# Mutational analysis of a nanobody designed against a LytTR family regulator

The starting design is a 121-residue nanobody (VHH) modelled against an acidic patch of strands and loops on a LytTR family transcriptional regulator DNA-binding domain-containing protein from Eubacteriales. Every structure and effect described here is computed, and none has been measured.

Target sequence: MKEMGDANKITGYGEHRELYRISTDEILYFEAVGEKVFAYTEQEIYEIKNRLYQIEEKVNSYDFTRASKSMLVNTDRISSIASISGSRGKIMMDNGEAVIASRMYYKPLLSSMKWKKIS

Starting nanobody: QVQLVESGGGLVQPGGSLRLSCAASGIIVSINAVGWYRQAPGKQRELVARSVPDTPIKYADSVKGRFTISRDNDKSTVYLQMNSLKPEDTAVYYCNIRTRRVEGVPRTLSWGQGTQVTVSS

Computed backbone of the complex, before any changes:
């Protein structure tokens, strides 16, 4: 039993401070930038009024995994992963954006995914 | 202040062509991700084409081979060339620009107001 009542939704703020309930399936990744955290979807950017570690707890770690100290990526939305220099990983999200997995997070991320093709 | 203004929409017969333009001000087109989306009445807005620097261009399956996204950096403009138009392409077309990732800087996303494309006989 999860501690949150709505683990598949997260609350965020739009550009004009509108309040939204956002399906975690729509979120590609979260990023901490300074003291703020943002959720990125295909068509929108939302500010989340939680710290990244709190978000990690809320979104059920099975679907979201750390790529770095500042990033939490939706593993269901990854289209490809490749090793790059410095024992890091280049993660291509299915919206065409690249996210870099840092050295300390790359191999754990690969291990947690048990990557397989969906056809 | 970022502004995106779409133009070039209109009424066209099936099989026809249109070229949509998205004039951008207050933002650099060449270094950022640009995209075209469309929304038909009663439907959610959907991706048509997306161009991200250093990344293969993505097209919706329904428009592949018929539509081409491009940009003219000197004119700060993003284009969508639409060929072999079909009635199902009828929608309001929107452009957007998403700022590239810069460490320590929040990304932003800007949308235009849209231009109507109607394909009917």
């Amino acid at each position: 039993m999860k501690e949150m009542g709505d683990a598949n939704k997260i609350t965020g703020y739009g550009e004009h401070r509108e309040l939204y309930r956002i399906s975690t399936d729509e979120i590609l990744y979260f990023e901490a930038v300074g003291e703020k955290v943002f959720a990125y979807t295909e068509q929108e950017i939302y500010e989340i009024k939680n710290r990244l570690y709190q978000i990690e707890e809320k979104v059920n770690s099975y679907d979201f995994t750390r790529a770095s100290k500042s990033m939490l990526v939706n593993t269901d939305r990854i289209s490809s992963i490749a090793s790059i220099s410095g024992s890091r990983g280049k993660i291509m999200m299915d919206n065409g954006e690249a996210v870099i997995a840092s050295r300390m997070y790359y191999k754990p991320l690969l291990s947690s995914m048990k990557w397989k093709k969906i056809s | 202040q970022v502004q995106l203004v779409e133009s070039g929409g209109g009424l066209v017969q099936p099989g026809g062509s249109l070229r949509l333009s998205c004039a951008a001000s207050g933002i650099i087109v060449s270094i950022n991700a640009v995209g075209w989306y469309r929304q038909a009445p009663g439907k959610q807005r959907e991706l048509v084409a997306r161009s991200v620097p250093d990344t293969p261009i993505k097209y919706a399956d329904s428009v592949k081979g018929r539509f081409t996204i491009s940009r003219d950096n000197d004119k700060s403009t993003v284009y969508l060339q639409m060929n072999s138009l079909k009635p199902e392409d009828t929608a309001v077309y929107y452009c957007n620009i998403r700022t590239r990732r810069v460490e320590g800087v929040p990304r932003t996303l800007s949308w235009g107001q849209g231009t109507q494309v109607t394909v009917s006989s």

Residues are numbered sequentially along each chain, without an antibody numbering scheme. In the binder's CDR3, Arg98 and Arg107 form salt bridges with target Glu97, Arg101 pairs with target Glu31, and Pro106 rests on target Val33 and Phe38. Binder Arg50, in CDR2, pairs with target Glu42, while framework residues Tyr37, Arg45 and Trp111 hydrogen-bond to the target's Glu42–Gln43 loop.

Each round mutates the nanobody and compares it with the working design, the best sequence up to that point.

## 1. Arg98Ser and Leu109Pro

Arg98Ser with Leu109Pro is expected to hurt badly, and the starting sequence stays. No reliable complex emerges. Serine cannot reproduce the arginine's salt bridge with target Glu97, while proline constrains the backbone where leucine lay against target Gln43, Glu44 and Ile45. Either CDR3 mutation could be responsible.

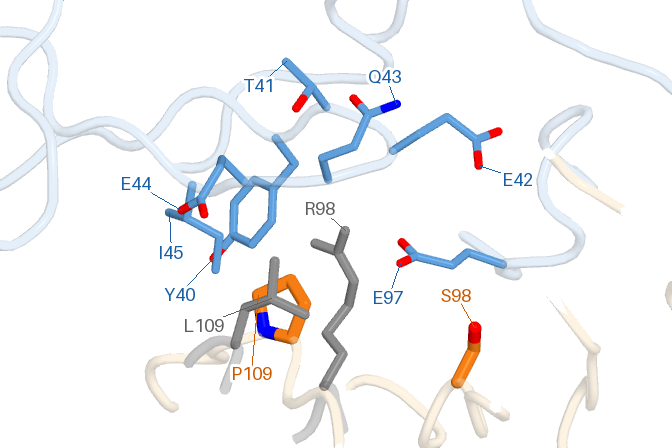
Arg98Ser and Leu109Pro near target Gln43, Ile45 and Glu97, with old side chains gray, new ones orange and target residues blue. Here and below, any dashes link polar atoms that lie close in one sampled model; the description keeps to bonds found in a majority of the models.

## 2. Arg50Ser and Val52Ile

The CDR2 pair Arg50Ser and Val52Ile scores below the working design and is dropped. Arg50 pairs with target Glu42 and hydrogen-bonds to the backbone of target Asn95, whereas Val52 only grazes target Gly96. The lost charge is the likelier cause, although the variant's placement is too uncertain to tell.

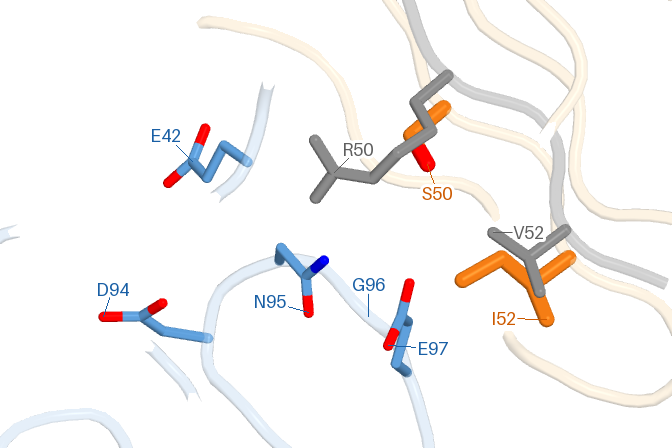
Arg50Ser and Val52Ile beside target Glu42, Asn95 and Gly96.

## 3. Arg50Lys and Leu109Ser

Together, Arg50Lys and Leu109Ser are predicted to boost binding, and both enter the working design. Lysine keeps the positive charge but pairs with target Glu97 in place of Glu42. The smaller Ser109 retains packing only with target Ile45, which binder Arg98 now also reaches, perhaps using the vacated space. Binder Arg45 loses a hydrogen bond to target Gln43. Neither mutation can be credited alone.

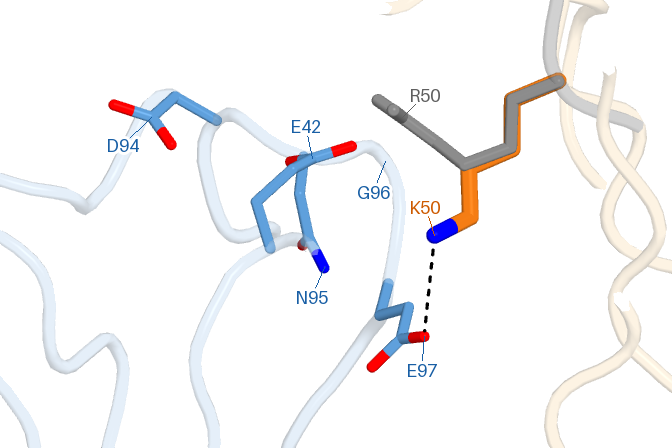
Arg50Lys among target Glu42, Asn95 and Glu97.

## 4. Lys50Ser and Pro106Ile

Lys50Ser with Pro106Ile scores far below the working design, yields no dependable pose and is discarded. Serine removes the salt bridge to target Glu97. Isoleucine could offer a hydrophobic surface to target Val33 and Phe38, but it lacks the proline ring that may hold CDR3 in shape.

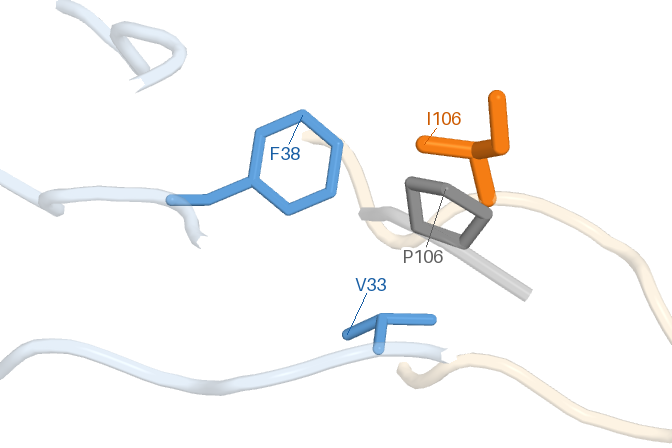
Pro106Ile next to target Val33 and Phe38.

## 5. Thr55Asp and Arg98Lys

Combining Thr55Asp with Arg98Lys is expected to hurt, so neither is kept. In CDR2, Asp55 trades packing on target Met92 for a salt bridge with target Lys90, and binder Lys50 gains a backbone partner in target Asn95. Lys98, however, makes only glancing contacts. Arginine had paired with target Glu97, packed on Ile45 and hydrogen-bonded to the Thr41 and Glu44 backbones, which suggests that its branched guanidinium group matters beyond its charge.

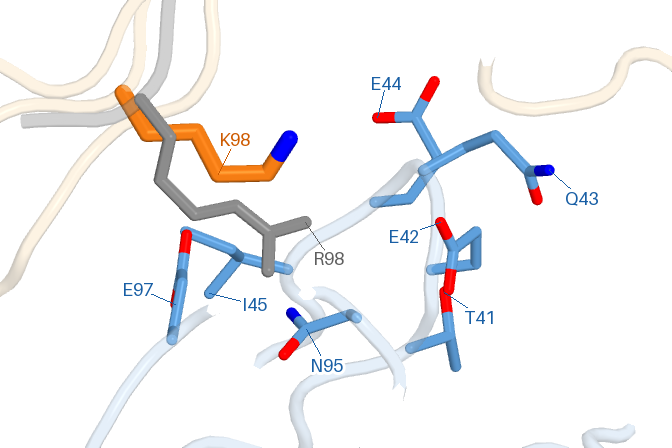
Arg98Lys beside target Thr41, Glu44, Ile45 and Glu97.

## 6. Ala33Ile and Arg107Val

Ala33Ile and Arg107Val are predicted to diminish binding sharply and are set aside. Ala33, in CDR1, has no stable target contact, whereas Arg107 hydrogen-bonds to target Tyr29, packs on Tyr40 and pairs with Glu97. Valine can supply neither polar interaction, a plausible reason why no convincing complex forms, though isoleucine may contribute.

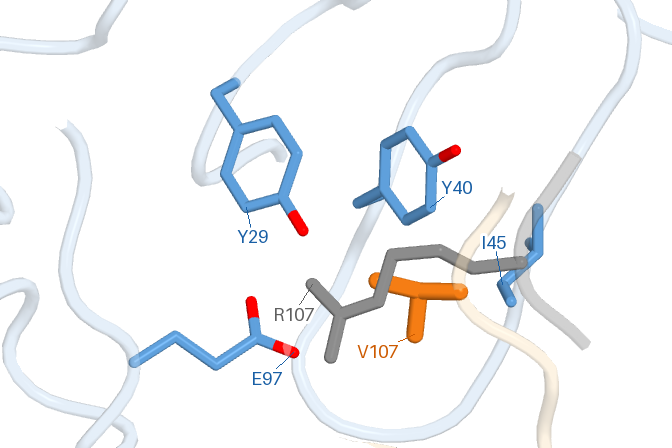
Arg107Val near target Tyr29, Tyr40 and Glu97.

## 7. Arg101Lys

Arg101Lys scores about level with the working design, which retains arginine. Lysine preserves the packing and salt bridge with target Glu31 while giving up the hydrogen bond to target Tyr29. A long, positively charged side chain appears sufficient here.

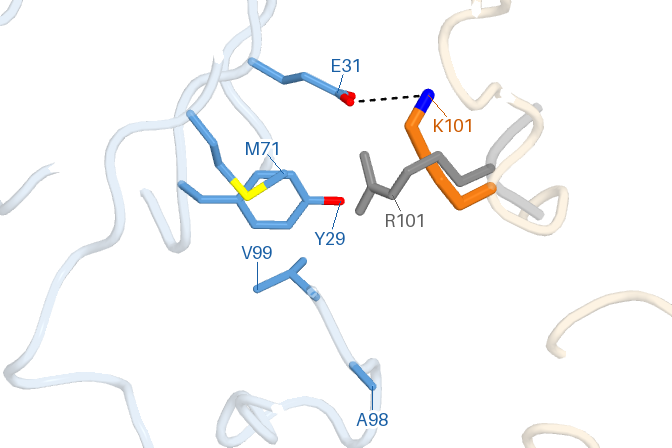
Arg101Lys beside target Tyr29 and Glu31.

## 8. Gly104Trp and Val105Asp

A large loss is expected from Gly104Trp with Val105Asp, and neither is adopted. Both original CDR3 residues merely brush target Val33, and the variant cannot be placed reliably, so contacts explain little. Replacing glycine may obstruct the loop's turn, and aspartate may be repelled by the acidic surface.

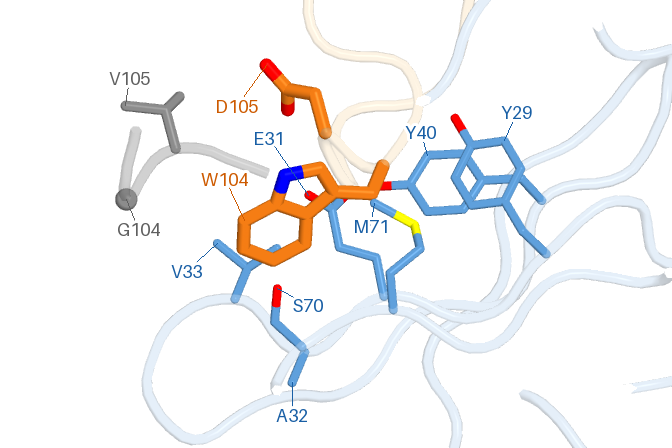
Gly104Trp and Val105Asp laid onto the earlier pose, near target Glu31 and Val33.

## 9. Ala33Gln

Ala33Gln is expected to help and joins the working design. Where alanine made no lasting contact, glutamine reaches target Glu97, packing against it and donating a hydrogen bond. Binder Lys50 meanwhile switches from Glu97 to target Glu42 and the Asn95 backbone. The gain belongs to this single mutation and may reflect a better distribution of partners among the target's carboxylates.

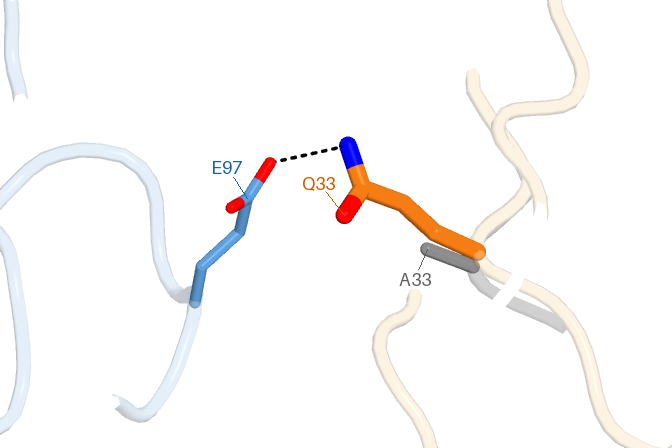
Ala33Gln and target Glu97.

## 10. Gln33Asn and Arg98Trp

With Gln33Asn and Arg98Trp, the nanobody scores well below the working design, which stands. The shorter Asn33 keeps the hydrogen bond to target Glu97 but not the packing. Trp98 lies against target Tyr40 and Glu44, without arginine's salt bridge or backbone hydrogen bonds. Binder Lys50 returns to Glu97, and both it and binder Tyr37 lose polar contacts with target Glu42. Aromatic packing seems a poor substitute for this network.

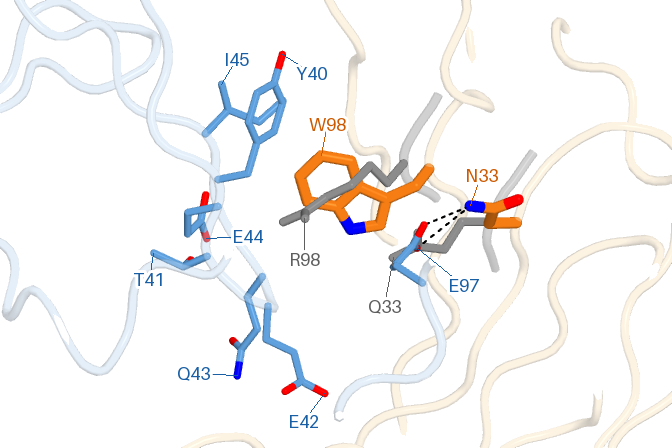
Gln33Asn and Arg98Trp with target Tyr40, Glu42, Glu44 and Glu97.

## 11. Asn96Tyr and Pro106Lys

Asn96Tyr with Pro106Lys is predicted to diminish binding greatly and is not retained. Binder Asn96, at the base of CDR3, scarcely meets target Gln43, and tyrosine adds considerable bulk there. Lysine brings a flexible, charged chain to the hydrophobic patch of target Val33 and Phe38. Without a trustworthy pose, both explanations remain tentative.

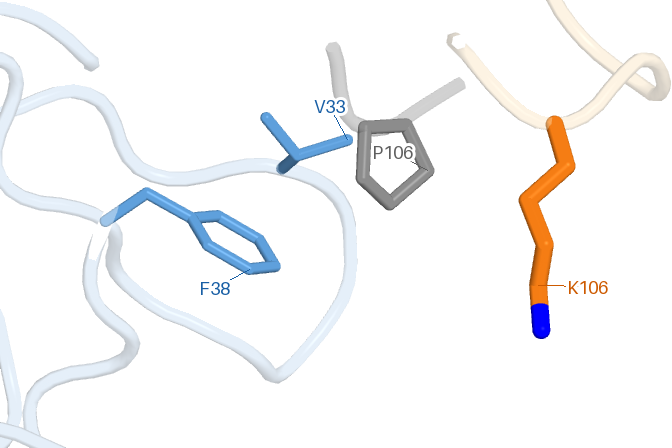
Pro106Lys laid onto the earlier pose, beside target Val33 and Phe38.

## 12. Thr55Asn and Lys58Leu

Thr55Asn with Lys58Leu scores above the working design, and both CDR2 mutations are carried forward. Asn55 keeps threonine's packing on target Met92 and adds a hydrogen bond to the backbone of target Gly96. Leu58 exchanges lysine's hydrogen bond to the target Asp94 backbone for packing on Asn95. A closer fit to this loop may outweigh binder Arg101's lost hydrogen bond to the target Ala98 backbone, though the mutations' separate shares are unknown.

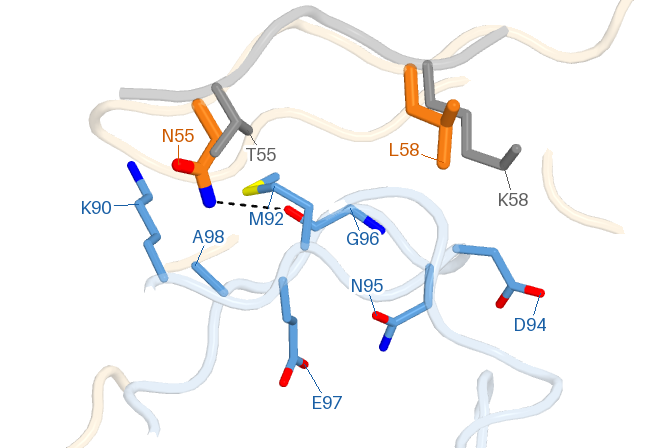
Thr55Asn and Lys58Leu along target Met92, Asp94, Asn95 and Gly96.

## 13. Pro106Phe and Ser109Asp

Pro106Phe and Ser109Asp are expected to hurt severely, and the working design is unchanged. The variant finds no well-defined position. Phenylalanine might complement target Val33 and Phe38, but sacrifices proline's compactness and rigidity. Aspartate adds negative charge where serine lightly touches target Glu15, Gln43 and Ile45, inviting repulsion.

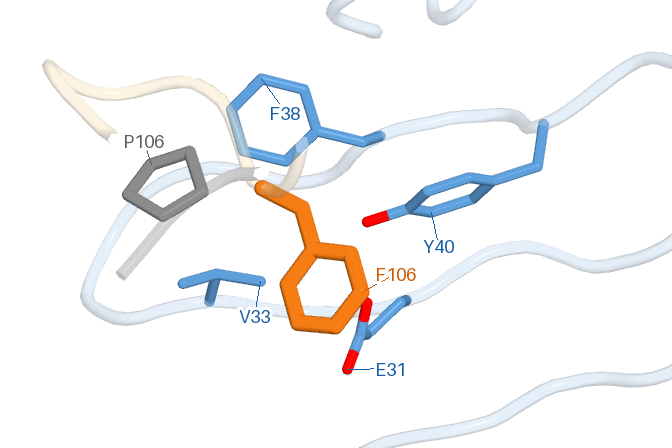
Pro106Phe laid onto the earlier pose, near target Val33, Phe38 and Tyr40.

## 14. Asp54Gln and Arg107Ile

Predicted binding is much diminished by Asp54Gln with Arg107Ile, so the pair is dropped. In CDR2, Gln54 loses aspartate's marginal contact with target Lys90. Ile107 packs on target Tyr40 and Ile45 but forfeits the polar links to Tyr29 and Glu97. Binder Tyr37 also releases target Glu42, although binder Arg98 gains a bond to its backbone. The missing arginine probably matters most.

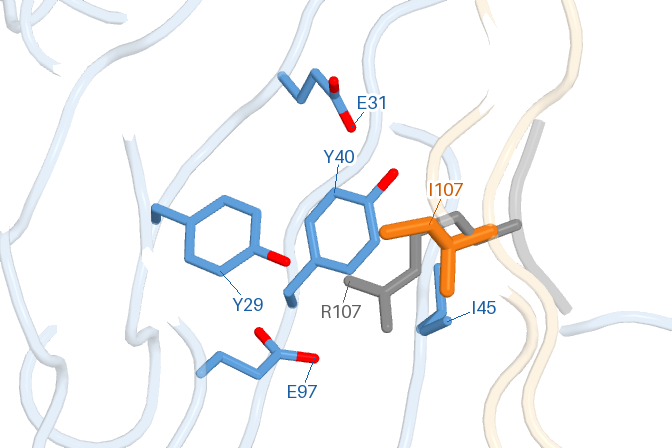
Arg107Ile among target Tyr29, Tyr40, Ile45 and Glu97.

## 15. Arg107Tyr and Ser109Leu

Arg107Tyr with Ser109Leu scores far below the working design and is discarded, having no credible pose. Tyrosine can donate a hydrogen bond but cannot replace the salt bridge with target Glu97. Because the starting design accommodated Leu109, suspicion falls mainly on position 107.

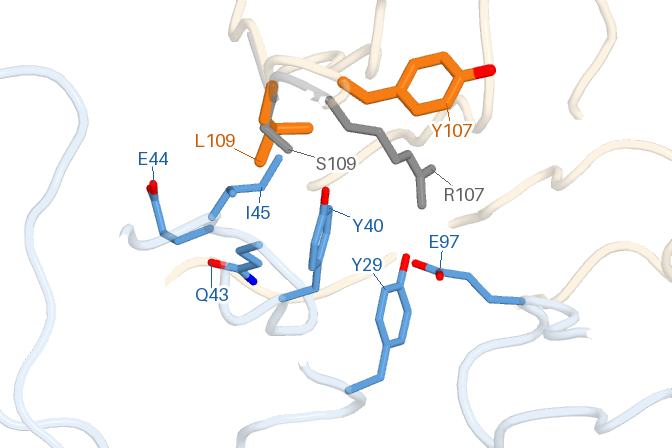
Arg107Tyr and Ser109Leu near target Tyr29, Ile45 and Glu97.

## 16. Arg101Gly

On its own, Arg101Gly is expected to hurt considerably, and arginine stays. Glycine loses the contacts with target Tyr29 and Glu31. Binder Arg107 turns to Glu31, abandoning its bonds to target Tyr29 and Glu97, and binder Arg98 leaves target Ile45. New backbone hydrogen bonds elsewhere do not compensate. Given that lysine was tolerated, a cation at 101 appears to keep the neighboring arginines in place.

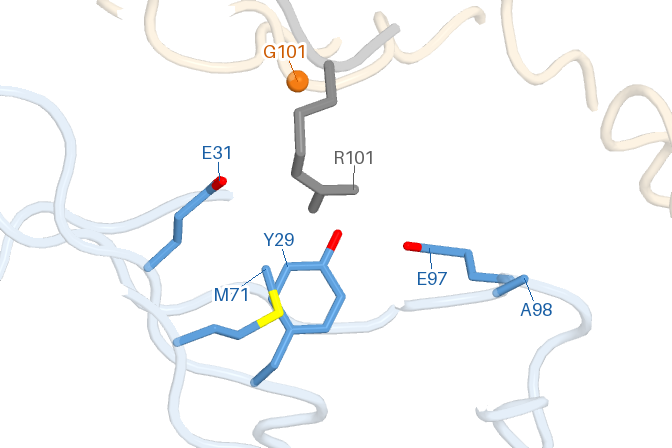
Arg101Gly with target Tyr29, Glu31 and Glu97.

## 17. Asp54Thr and Leu58Val

Asp54Thr with Leu58Val scores below the working design and is not kept. Threonine, like aspartate, hardly touches target Lys90. The shorter Val58 only skims target Asn95 and Gly96, where leucine packed on Asn95. This looser fit may explain the decline, despite new packing between binder Leu47 and target Glu42.

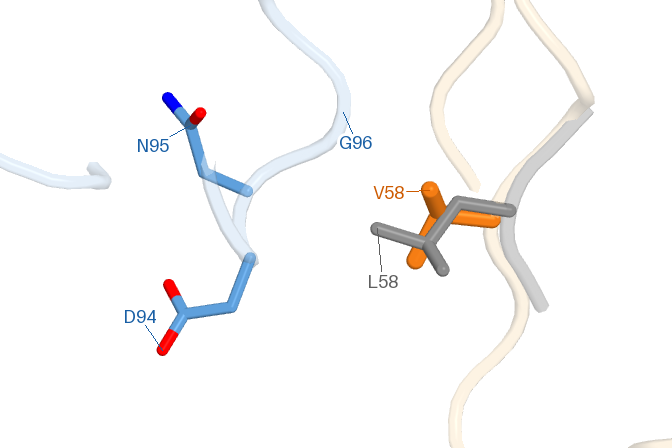
Leu58Val beside target Asp94, Asn95 and Gly96.

## The final design and what the target favors

The best design is that of round 12, carrying Ala33Gln, Arg50Lys, Thr55Asn, Lys58Leu and Leu109Ser. It scores far above the start, and its interface is predicted with confidence.

Final nanobody: QVQLVESGGGLVQPGGSLRLSCAASGIIVSINQVGWYRQAPGKQRELVAKSVPDNPILYADSVKGRFTISRDNDKSTVYLQMNSLKPEDTAVYYCNIRTRRVEGVPRTSSWGQGTQVTVSS

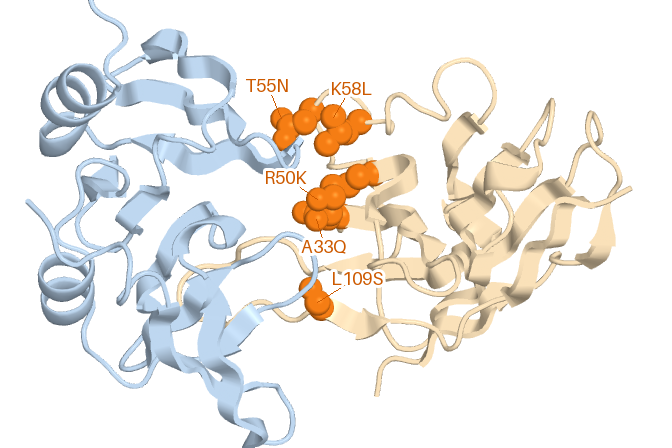
The final complex, with the target pale blue, the binder pale orange and side chains that differ from the start as orange spheres.

The predictions favor a binder that meets the target's glutamates with long, positively charged side chains. Arginine is preferred at binder positions 98 and 107, where it pairs with target Glu97 while also hydrogen-bonding and packing nearby. Position 101 accepts arginine or lysine opposite target Glu31, and lysine at 50 serves target Glu42.

Around these charges, the models favor binder Gln33 against target Glu97, Asn55 and Leu58 along the target's Met92–Gly96 stretch, Pro106 on target Val33 and Phe38, and a small serine at 109. Framework residues Tyr37, Arg45 and Trp111 hold the target's Glu42–Glu44 loop, though they were never varied.

The predictions weigh against neutralizing binder positions 50, 98, 101 or 107, replacing Pro106, or adding bulk or negative charge around the CDR3 tip. Apart from the results at 33 and 101, these preferences rest on paired mutations and are correspondingly less certain.